Mutating an antibody Fv against a Nif11 domain-containing protein

The target was a Nif11 domain-containing protein from Pseudoalteromonas: MGLNSNGLKQFSENLKKLQNKQSVPLDDLMTDKFIADNTHHKTFEKLLNASGYSVETESDFEVIPDDKWDIHIANCTNFSSWQEMQQAAANEYVSKQLLG

The starting binder was this antibody Fv: VH: QVQLVQSGAEVKKPGASVKVSCKASGYTGSGQEVSWVRQAPGQGIEWMGWINPYKGETNYAQKVQGRVTMTTDRSTSTAYMDLRSLRSDDTAVYYCARPDYYRGRYYDFDNGMSVWGQGTTVTVSS VL: DVVMTQSPLSLPVTLGQPASISCRSSQSLLDSFGFTDLNWFQQRPGQSPRRLIYKVSFRDSGVPDRFSGSGSGTDFTLKISRVEAEDVGFYYCMQDLQSPYTFGGGTKVEIK

This is the structural model for those sequences.
Amino acid sequence: MGLNSNGLKQFSENLKKLQNKQSVPLDDLMTDKFIADNTHHKTFEKLLNASGYSVETESDFEVIPDDKWDIHIANCTNFSSWQEMQQAAANEYVSKQLLG
Amino acid sequence: QVQLVQSGAEVKKPGASVKVSCKASGYTGSGQEVSWVRQAPGQGIEWMGWINPYKGETNYAQKVQGRVTMTTDRSTSTAYMDLRSLRSDDTAVYYCARPDYYRGRYYDFDNGMSVWGQGTTVTVSS
Amino acid sequence: DVVMTQSPLSLPVTLGQPASISCRSSQSLLDSFGFTDLNWFQQRPGQSPRRLIYKVSFRDSGVPDRFSGSGSGTDFTLKISRVEAEDVGFYYCMQDLQSPYTFGGGTKVEIK
């Protein structure tokens, strides 16, 4: 799909915003659409609850052993690891940010 | 923070092989790409390749293609670089490097060589 | 291969004075995420390289704010606003847009 002059201006503005970001909140990456498209679950919260870890706070998520979390992701998603899943979500996020 | 500890110095003859190890400790994150670079005495830095430890996928610089094999052992969080058919111009300090990575509330766009090993001196002499 | 060209090769500086190192790439370093994949490394005598800057201008954790990176397209600059004795060593730019990842030839910073 081509861009008209208004689309080029918006793309340029979106690019500048993206270039100022070092990181993105996980909640902005792991959208319901992304999760439903790539896993057996409808939301990231449901995927997280299926891990068997009691995750009520963000710190609870952070302490899950990396190897066990990767195994859970490989079992429940189209991805082989948490890093691969995050990369795919980030690619989709960036595309959406740039194209509006 | 991830720390990378490499194996000790090696002295080799031309035609031999060397295998350098790079063990990650501390907070490591699985699936992180590990790059290998080298620096000949008094010279700049030359990238040799990377390995993705989760998929086993590798990418080697053309200069070392055919002589290098990079592998990982995920159970020990160790990456290996095996360089065969050594020549005197392979004399260098060899470094491993990878991202520093946390699983948490943010995805960080930084996926580069932020963490480096201490280096392994490989000397090839007759 | 992307060629990375640094200047100057040697940069003698006076303590407390600014320093500036130039890096030019043979092609654009813009990635599919919209970032420019240009990095700066410091190597103090006898030490491993240490990354200072990534994505042109983002400082690594623990890097003093006297170090800054800038640039666009194919032209990039590392600046040290006030050189300190601990800044002696070699500085390298590096691109990680595409394999093989390539480094500039290095700039030796020394106190005169």
């Amino acid at each position: 799909m081509g861009l008209n002059s208004n689309g080029l201006k918006q793309f340029s503005e979106n690019l500048k915003k993206l270039q100022n970001k070092q990181s993105v909140p996980l909640d902005d990456l792991m959208t319901d659409k992304f999760i439903a498209d790539n896993t057996h679950h409808k939301t990231f919260e449901k995927l997280l609850n299926a891990s068997g870890y009691s995750v009520e706070t963000e710190s609870d998520f952070e302490v899950i052993p990396d190897d066990k979390w990767d195994i859970h992701i490989a079992n429940c998603t189209n991805f082989s690891s948490w890093q691969e899943m995050q990369q795919a979500a980030a690619n989709e996020y960036v595309s959406k940010q740039l194209l509006g | 923070q991830v720390q990378l500890v490499q194996s000790g110095a090696e002295v080799k003859k031309p035609g031999a092989s060397v295998k350098v190890s790079c063990k990650a400790s501390g907070y490591t994150g699985s699936g992180q790409e590990v790059s290998w670079v080298r620096q000949a005495p008094g010279q700049g830095i030359e990238w040799m390749g990377w390995i993705n430890p989760y998929k086993g996928e590798t990418n080697y610089a053309q200069k070392v293609q055919g002589r290098v094999t990079m592998t990982t052992d995920r159970s020990t969080s160790t990456a290996y670089m095996d360089l065969r058919s050594l020549r005197s111009d392979d004399t260098a300090v060899y470094y491993c490097a990878r991202p520093d990575y946390y699983r948490g509330r943010y995805y960080d766009f930084d996926n580069g060589m932020s963490v480096w090993g201490q280096g392994t001196t490989v000397t090839v002499s007759s | 291969d992307v060629v990375m060209t640094q200047s100057p090769l040697s940069l003698p500086v006076t303590l407390g004075q600014p320093a500036s190192i130039s890096c030019r790439s043979s092609q654009s370093l813009l990635d599919s995420f919209g970032f420019t994949d240009l990095n700066w490394f410091q190597q103090r005598p006898g030490q491993s390289p240490r990354r200072l800057i990534y994505k042109v201008s983002f400082r690594d954790s623990g890097v003093p704010d006297r170090f800054s990176g800038s640039g666009s397209g194919t032209d990039f600059t590392l600046k040290i606003s006030r050189v300190e004795a601990e800044d002696v060593g070699f500085y390298y730019c590096m691109q990680d847009l595409q394999s093989p990842y390539t480094f500039g030839g290095g700039t030796k910073v020394e106190i005169k």

Numbering is sequential along each chain, and binder residues are labelled heavy or light. Heavy CDR-H3 paired its backbone with the target's Q22 to L26 stretch and reached helices bearing F61, W69 and A90. Other heavy loops lay near target D66 and S81, and the light chain near target Q19 and V94. All structures and outcomes here were computed, and none was measured at the bench. Each step mutated the parent sequence, the best design up to that point.

Step 1 changed heavy R to V at position 105 and heavy Y to Q at position 107. With these in place, predicted binding was far weaker than for the parent sequence. Heavy R105 had rested against target E58, and heavy Y107 against target L29, Q86 and A90. The variant could not be placed reliably, so lost packing was only a plausible cause.

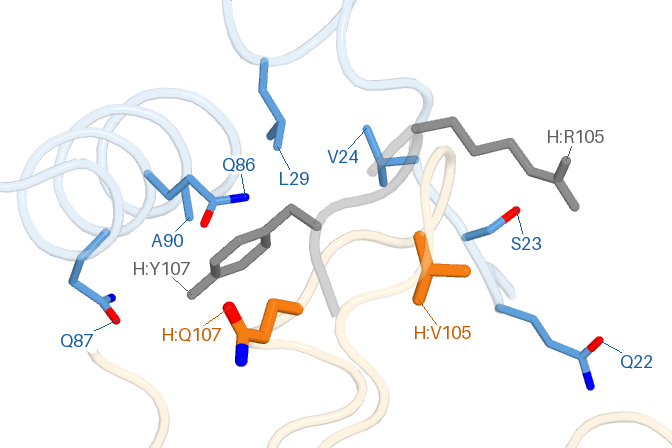
Heavy Y to Q at position 107 and R to V at position 105 near target V24, L29 and A90, with old side chains gray, new ones orange and target residues blue. In every panel, a dashed line is a polar contact in that particular model; the text follows the consensus of the predictions, so the two can differ.

Step 2 combined heavy Y to Q at position 107 with light F to Y at position 58. Following these mutations, the binder was expected to bind much less tightly. Light F58 had lain against target K21 and Q22, but the new contacts were uncertain. The mutation shared with step 1 suggested that polar glutamine replaced the heavy Y107 ring poorly, though neither step isolated it.

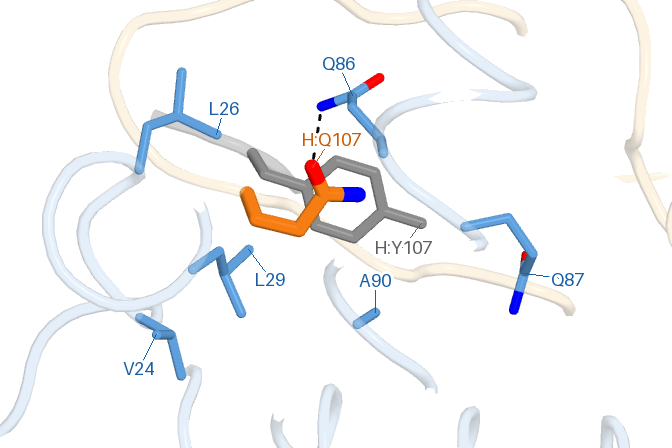
Heavy Y to Q at position 107, with target L29, Q86 and A90.

Step 3 changed heavy F to R at position 109 and light R to I at position 59. The variant was predicted to perform worse than the parent sequence. Heavy F109 had nestled among target K21, V24 and V94. Arginine kept the backbone bond to target Q22, leaned on that residue and bonded to the backbone of target L18, but gave up both valines, which probably preferred a nonpolar partner. Light 59 only grazed target Q22 in either form.

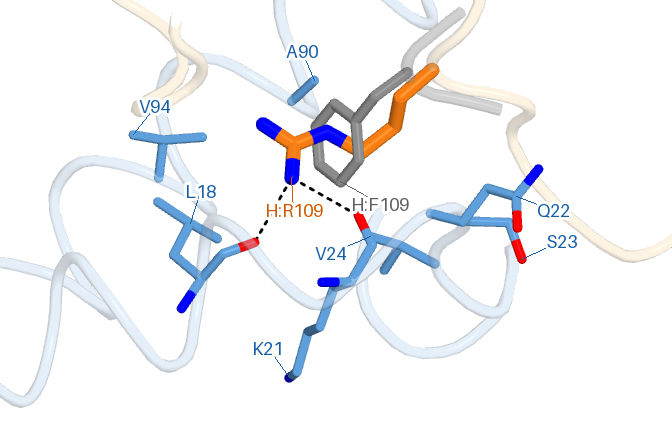
Heavy F to R at position 109, with target L18, Q22, V24 and V94.

Step 4 changed heavy Y to S at position 27 and light F to A at position 35. The variant lost much of its predicted affinity. The rings had covered target D66 and Q19, respectively. Smaller side chains may have left gaps, but no dependable model of the complex emerged.

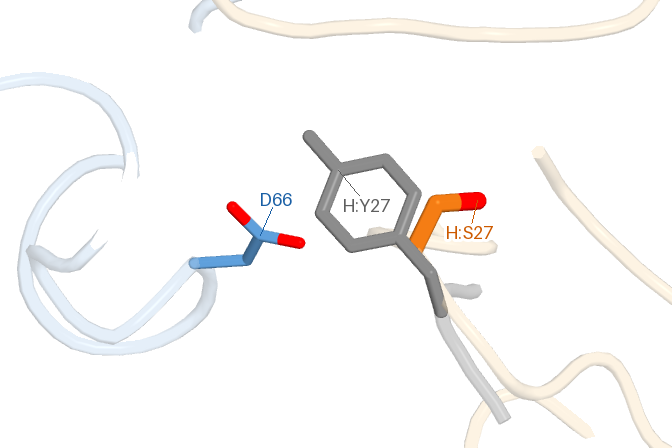
Heavy Y to S at position 27, with target D66.

Step 5 changed heavy G to R at position 104 and light F to I at position 35. With both in place, modelled binding was far weaker, and the binder's placement was uncertain. Heavy G104 had skimmed target L26, E58, F61 and E62, so arginine may have lacked room. Removing the ring beside target Q19 could also have mattered.

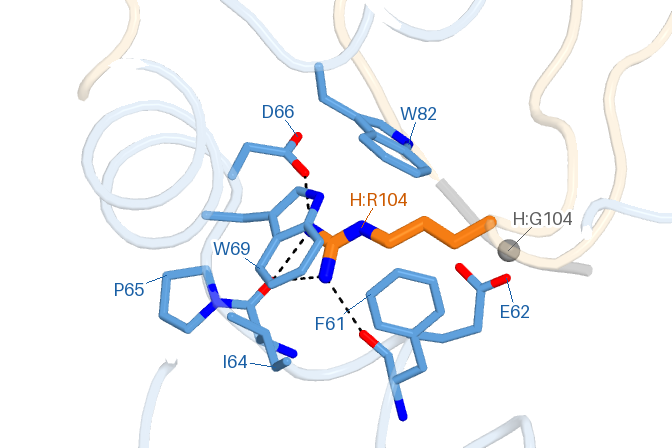
Heavy G to R at position 104, with target F61, E62 and W69.

Step 6 changed heavy Y to R at position 102 and heavy R to F at position 105. Afterward, the binder was predicted to bind more tightly, and it became the parent sequence. Heavy F105 preserved its backbone bonds to target L26 and E58 while extending its packing to target V55, T57 and F61, a patch that plausibly suited a broad nonpolar ring. Heavy R102 brushed acidic target E62, where tyrosine had made no lasting contact. Either mutation could have contributed.

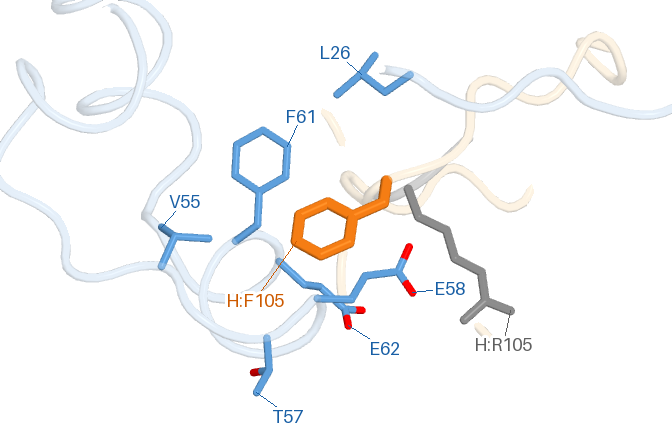
Heavy R to F at position 105, with target V55, T57, E58 and F61.

Step 7 changed heavy Y to F at position 106 and light F to L at position 58. In the prediction, the variant performed on par with the parent sequence, which was retained. Heavy F106 still met target S23 and P25, suggesting that the hydroxyl was dispensable. Light L58 kept target Q22 but lost N20 and K21, while heavy F109 picked up target L18.

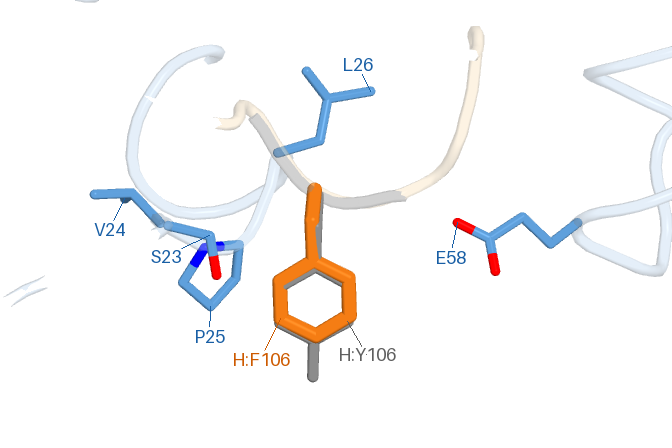
Heavy Y to F at position 106, with target S23 and P25.

Step 8 changed heavy F to L at position 105 and heavy Y to M at position 107. The variant lost predicted affinity. Leucine no longer reached target V55, T57 or F61, and its backbone bond to target E58 disappeared. Methionine kept the tyrosine's partners, so the contacts pointed toward heavy 105 without clearing heavy 107.

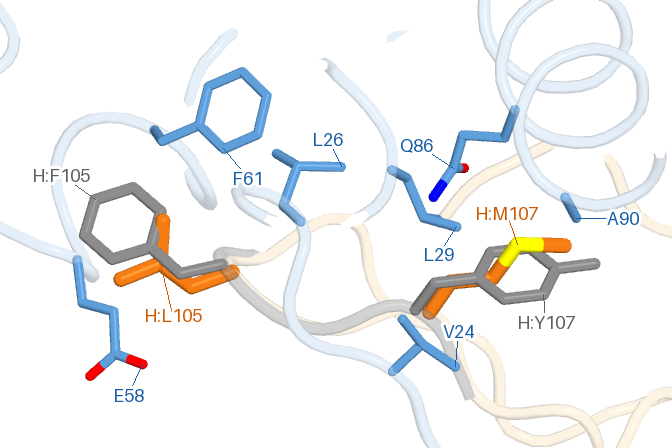
Heavy Y to M at position 107 and F to L at position 105, with target L29, E58, F61 and A90.

Step 9 changed heavy Y to N at position 101 and heavy R to L at position 103. With this pair in place, computed binding was weaker. Heavy N101 lost the hydrogen bonds to target W82 and Q86. Heavy R103 had formed a salt bridge with target D66 and bonded to the backbone of target F61, E62 and I64. Leucine retained contact with target F61, W69 and W82, but its hydrocarbon side chain could supply none of those polar bonds.

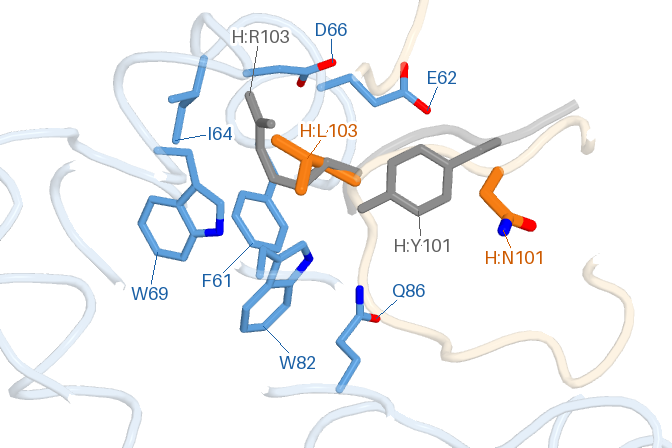
Heavy R to L at position 103 and Y to N at position 101, with target F61, D66, W82 and Q86.

Step 10 changed heavy D to S at position 108 and light F to R at position 33. Following these mutations, tighter binding was predicted, and both were carried forward. Light R33 stayed against target V94 and hydrogen-bonded to target N91, which phenylalanine had merely touched. Heavy 108 remained marginal, and heavy Y27 gained contact with target V63. The new bond may have helped, as might a more positive charge facing an acidic target.

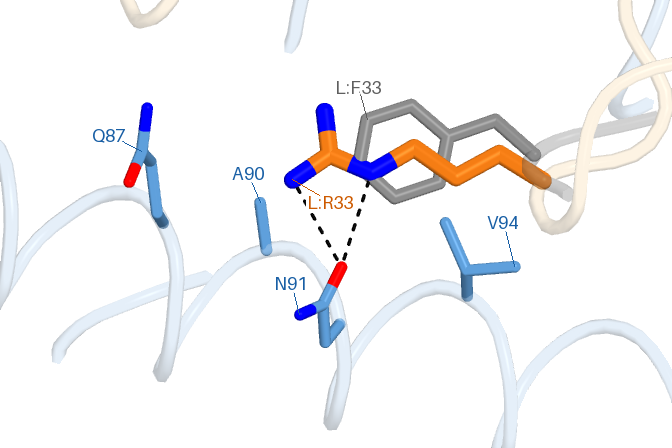
Light F to R at position 33, with target Q87, N91 and V94.

Step 11 changed heavy Y to W at position 27 and heavy Y to L at position 107. As modelled, the variant performed far worse than the parent sequence. Tryptophan kept target E62 but lost V63, and leucine kept target L29 and Q86 but lost A90. Leucine was perhaps too short, although these modest losses did not fully explain so large a drop.

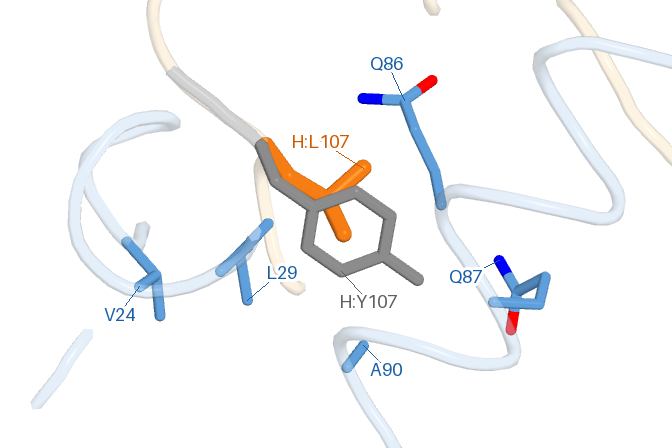
Heavy Y to L at position 107, with target L29, Q86 and A90.

Step 12 changed heavy Y to M at position 106 and heavy F to H at position 109. The variant's predicted affinity fell sharply. Methionine added target S23 and V24 to the existing P25 contact. Histidine settled against target Q22 instead of K21, V24 and V94, and light R33 also left target V94. As in step 3, a more polar residue seemed ill suited to the valines.

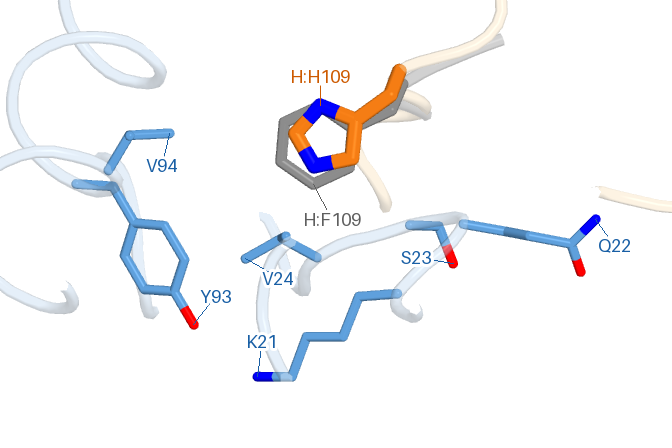
Heavy F to H at position 109, with target K21, Q22, V24 and V94.

Step 13 changed heavy Y to N at position 54 and light L to V at position 97. With these in place, predicted binding was stronger, giving a new parent sequence. Heavy N54 stayed against target S81 and replaced packing against target Q83 with a hydrogen bond, a natural match between amides. Light 97 had no persistent target contact before or after, though an indirect effect remained possible.

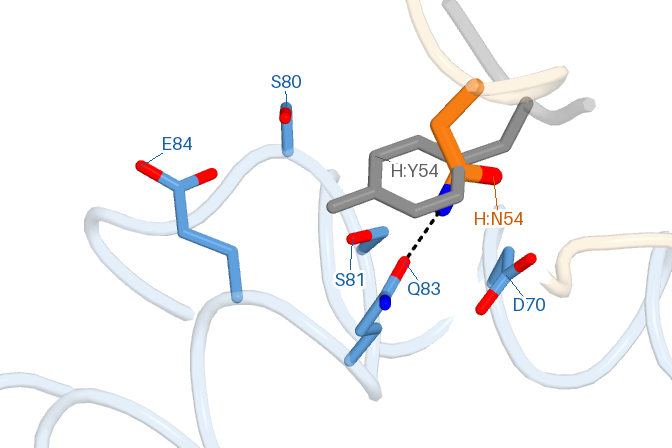
Heavy Y to N at position 54, with target S81 and Q83.

Step 14 changed heavy R to Y at position 102 and light F to Y at position 35. The binder was then expected to bind less tightly. Heavy 102 moved from target E62 to a hydrogen bond with target E58, and light Y35 added bonds to the backbone of target L18 and K21. Losing the positive charge, or the bond from heavy N54 to target Q83, may have outweighed these gains.

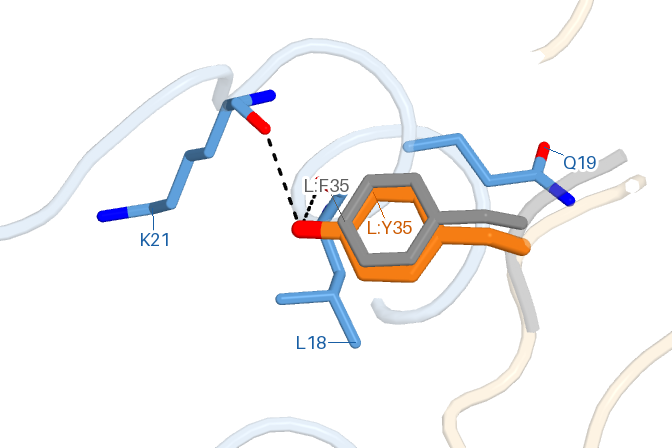
Light F to Y at position 35, with target L18, Q19 and K21.

Step 15 changed heavy R to N at position 102 and heavy S to N at position 108. The variant was computed to perform worse than the parent sequence. Heavy N102 scarcely reached target E62, against which arginine had rested, while heavy 108 still only grazed target Q22 and S23. Hydrogen bonds from heavy CDR-H1 also shifted. Together with step 14, this hinted that a long, positive side chain suited target E62.

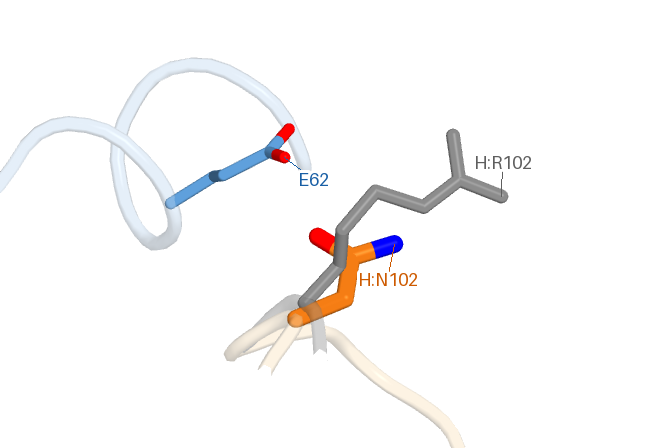
Heavy R to N at position 102, with target E62.

The best design came from step 13 and was predicted to bind far better than the start, with a confidently modelled interface. It carried heavy N54, R102, F105 and S108, and light R33 and V97: VH: QVQLVQSGAEVKKPGASVKVSCKASGYTGSGQEVSWVRQAPGQGIEWMGWINPNKGETNYAQKVQGRVTMTTDRSTSTAYMDLRSLRSDDTAVYYCARPDYRRGFYYSFDNGMSVWGQGTTVTVSS VL: DVVMTQSPLSLPVTLGQPASISCRSSQSLLDSRGFTDLNWFQQRPGQSPRRLIYKVSFRDSGVPDRFSGSGSGTDFTLKISRVEAEDVGFYYCMQDVQSPYTFGGGTKVEIK

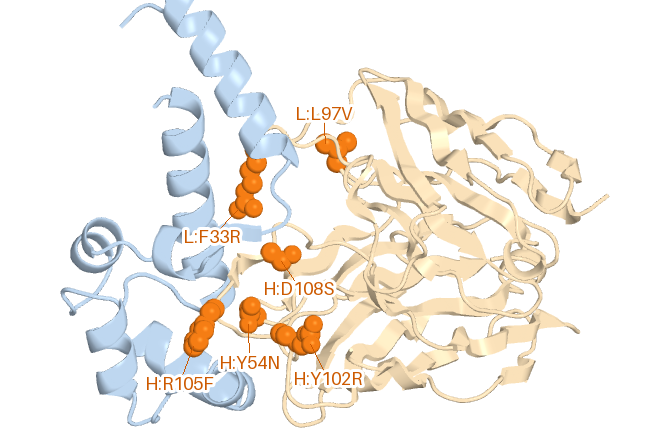
The final complex, with the target pale blue, the binder pale orange and side chains that differ from the start as orange spheres.

Because mutations came in pairs, the preferences at single positions remained inferences. The predictions favored a heavy CDR-H3 paired along the target backbone and bearing rings: heavy F105 against target V55 and F61, heavy Y107 against target L29 and A90, and heavy F109 against target V24 and V94. They favored arginine at heavy 102 and 103, facing target E62 and D66, and hydrogen-bonding side chains at heavy 54, heavy 101 and light 33. They disfavored variants that replaced those rings with aliphatic or more polar residues, put arginine in place of heavy G104 or altered light F35. Extra hydrogen bonds alone did not ensure better predicted binding.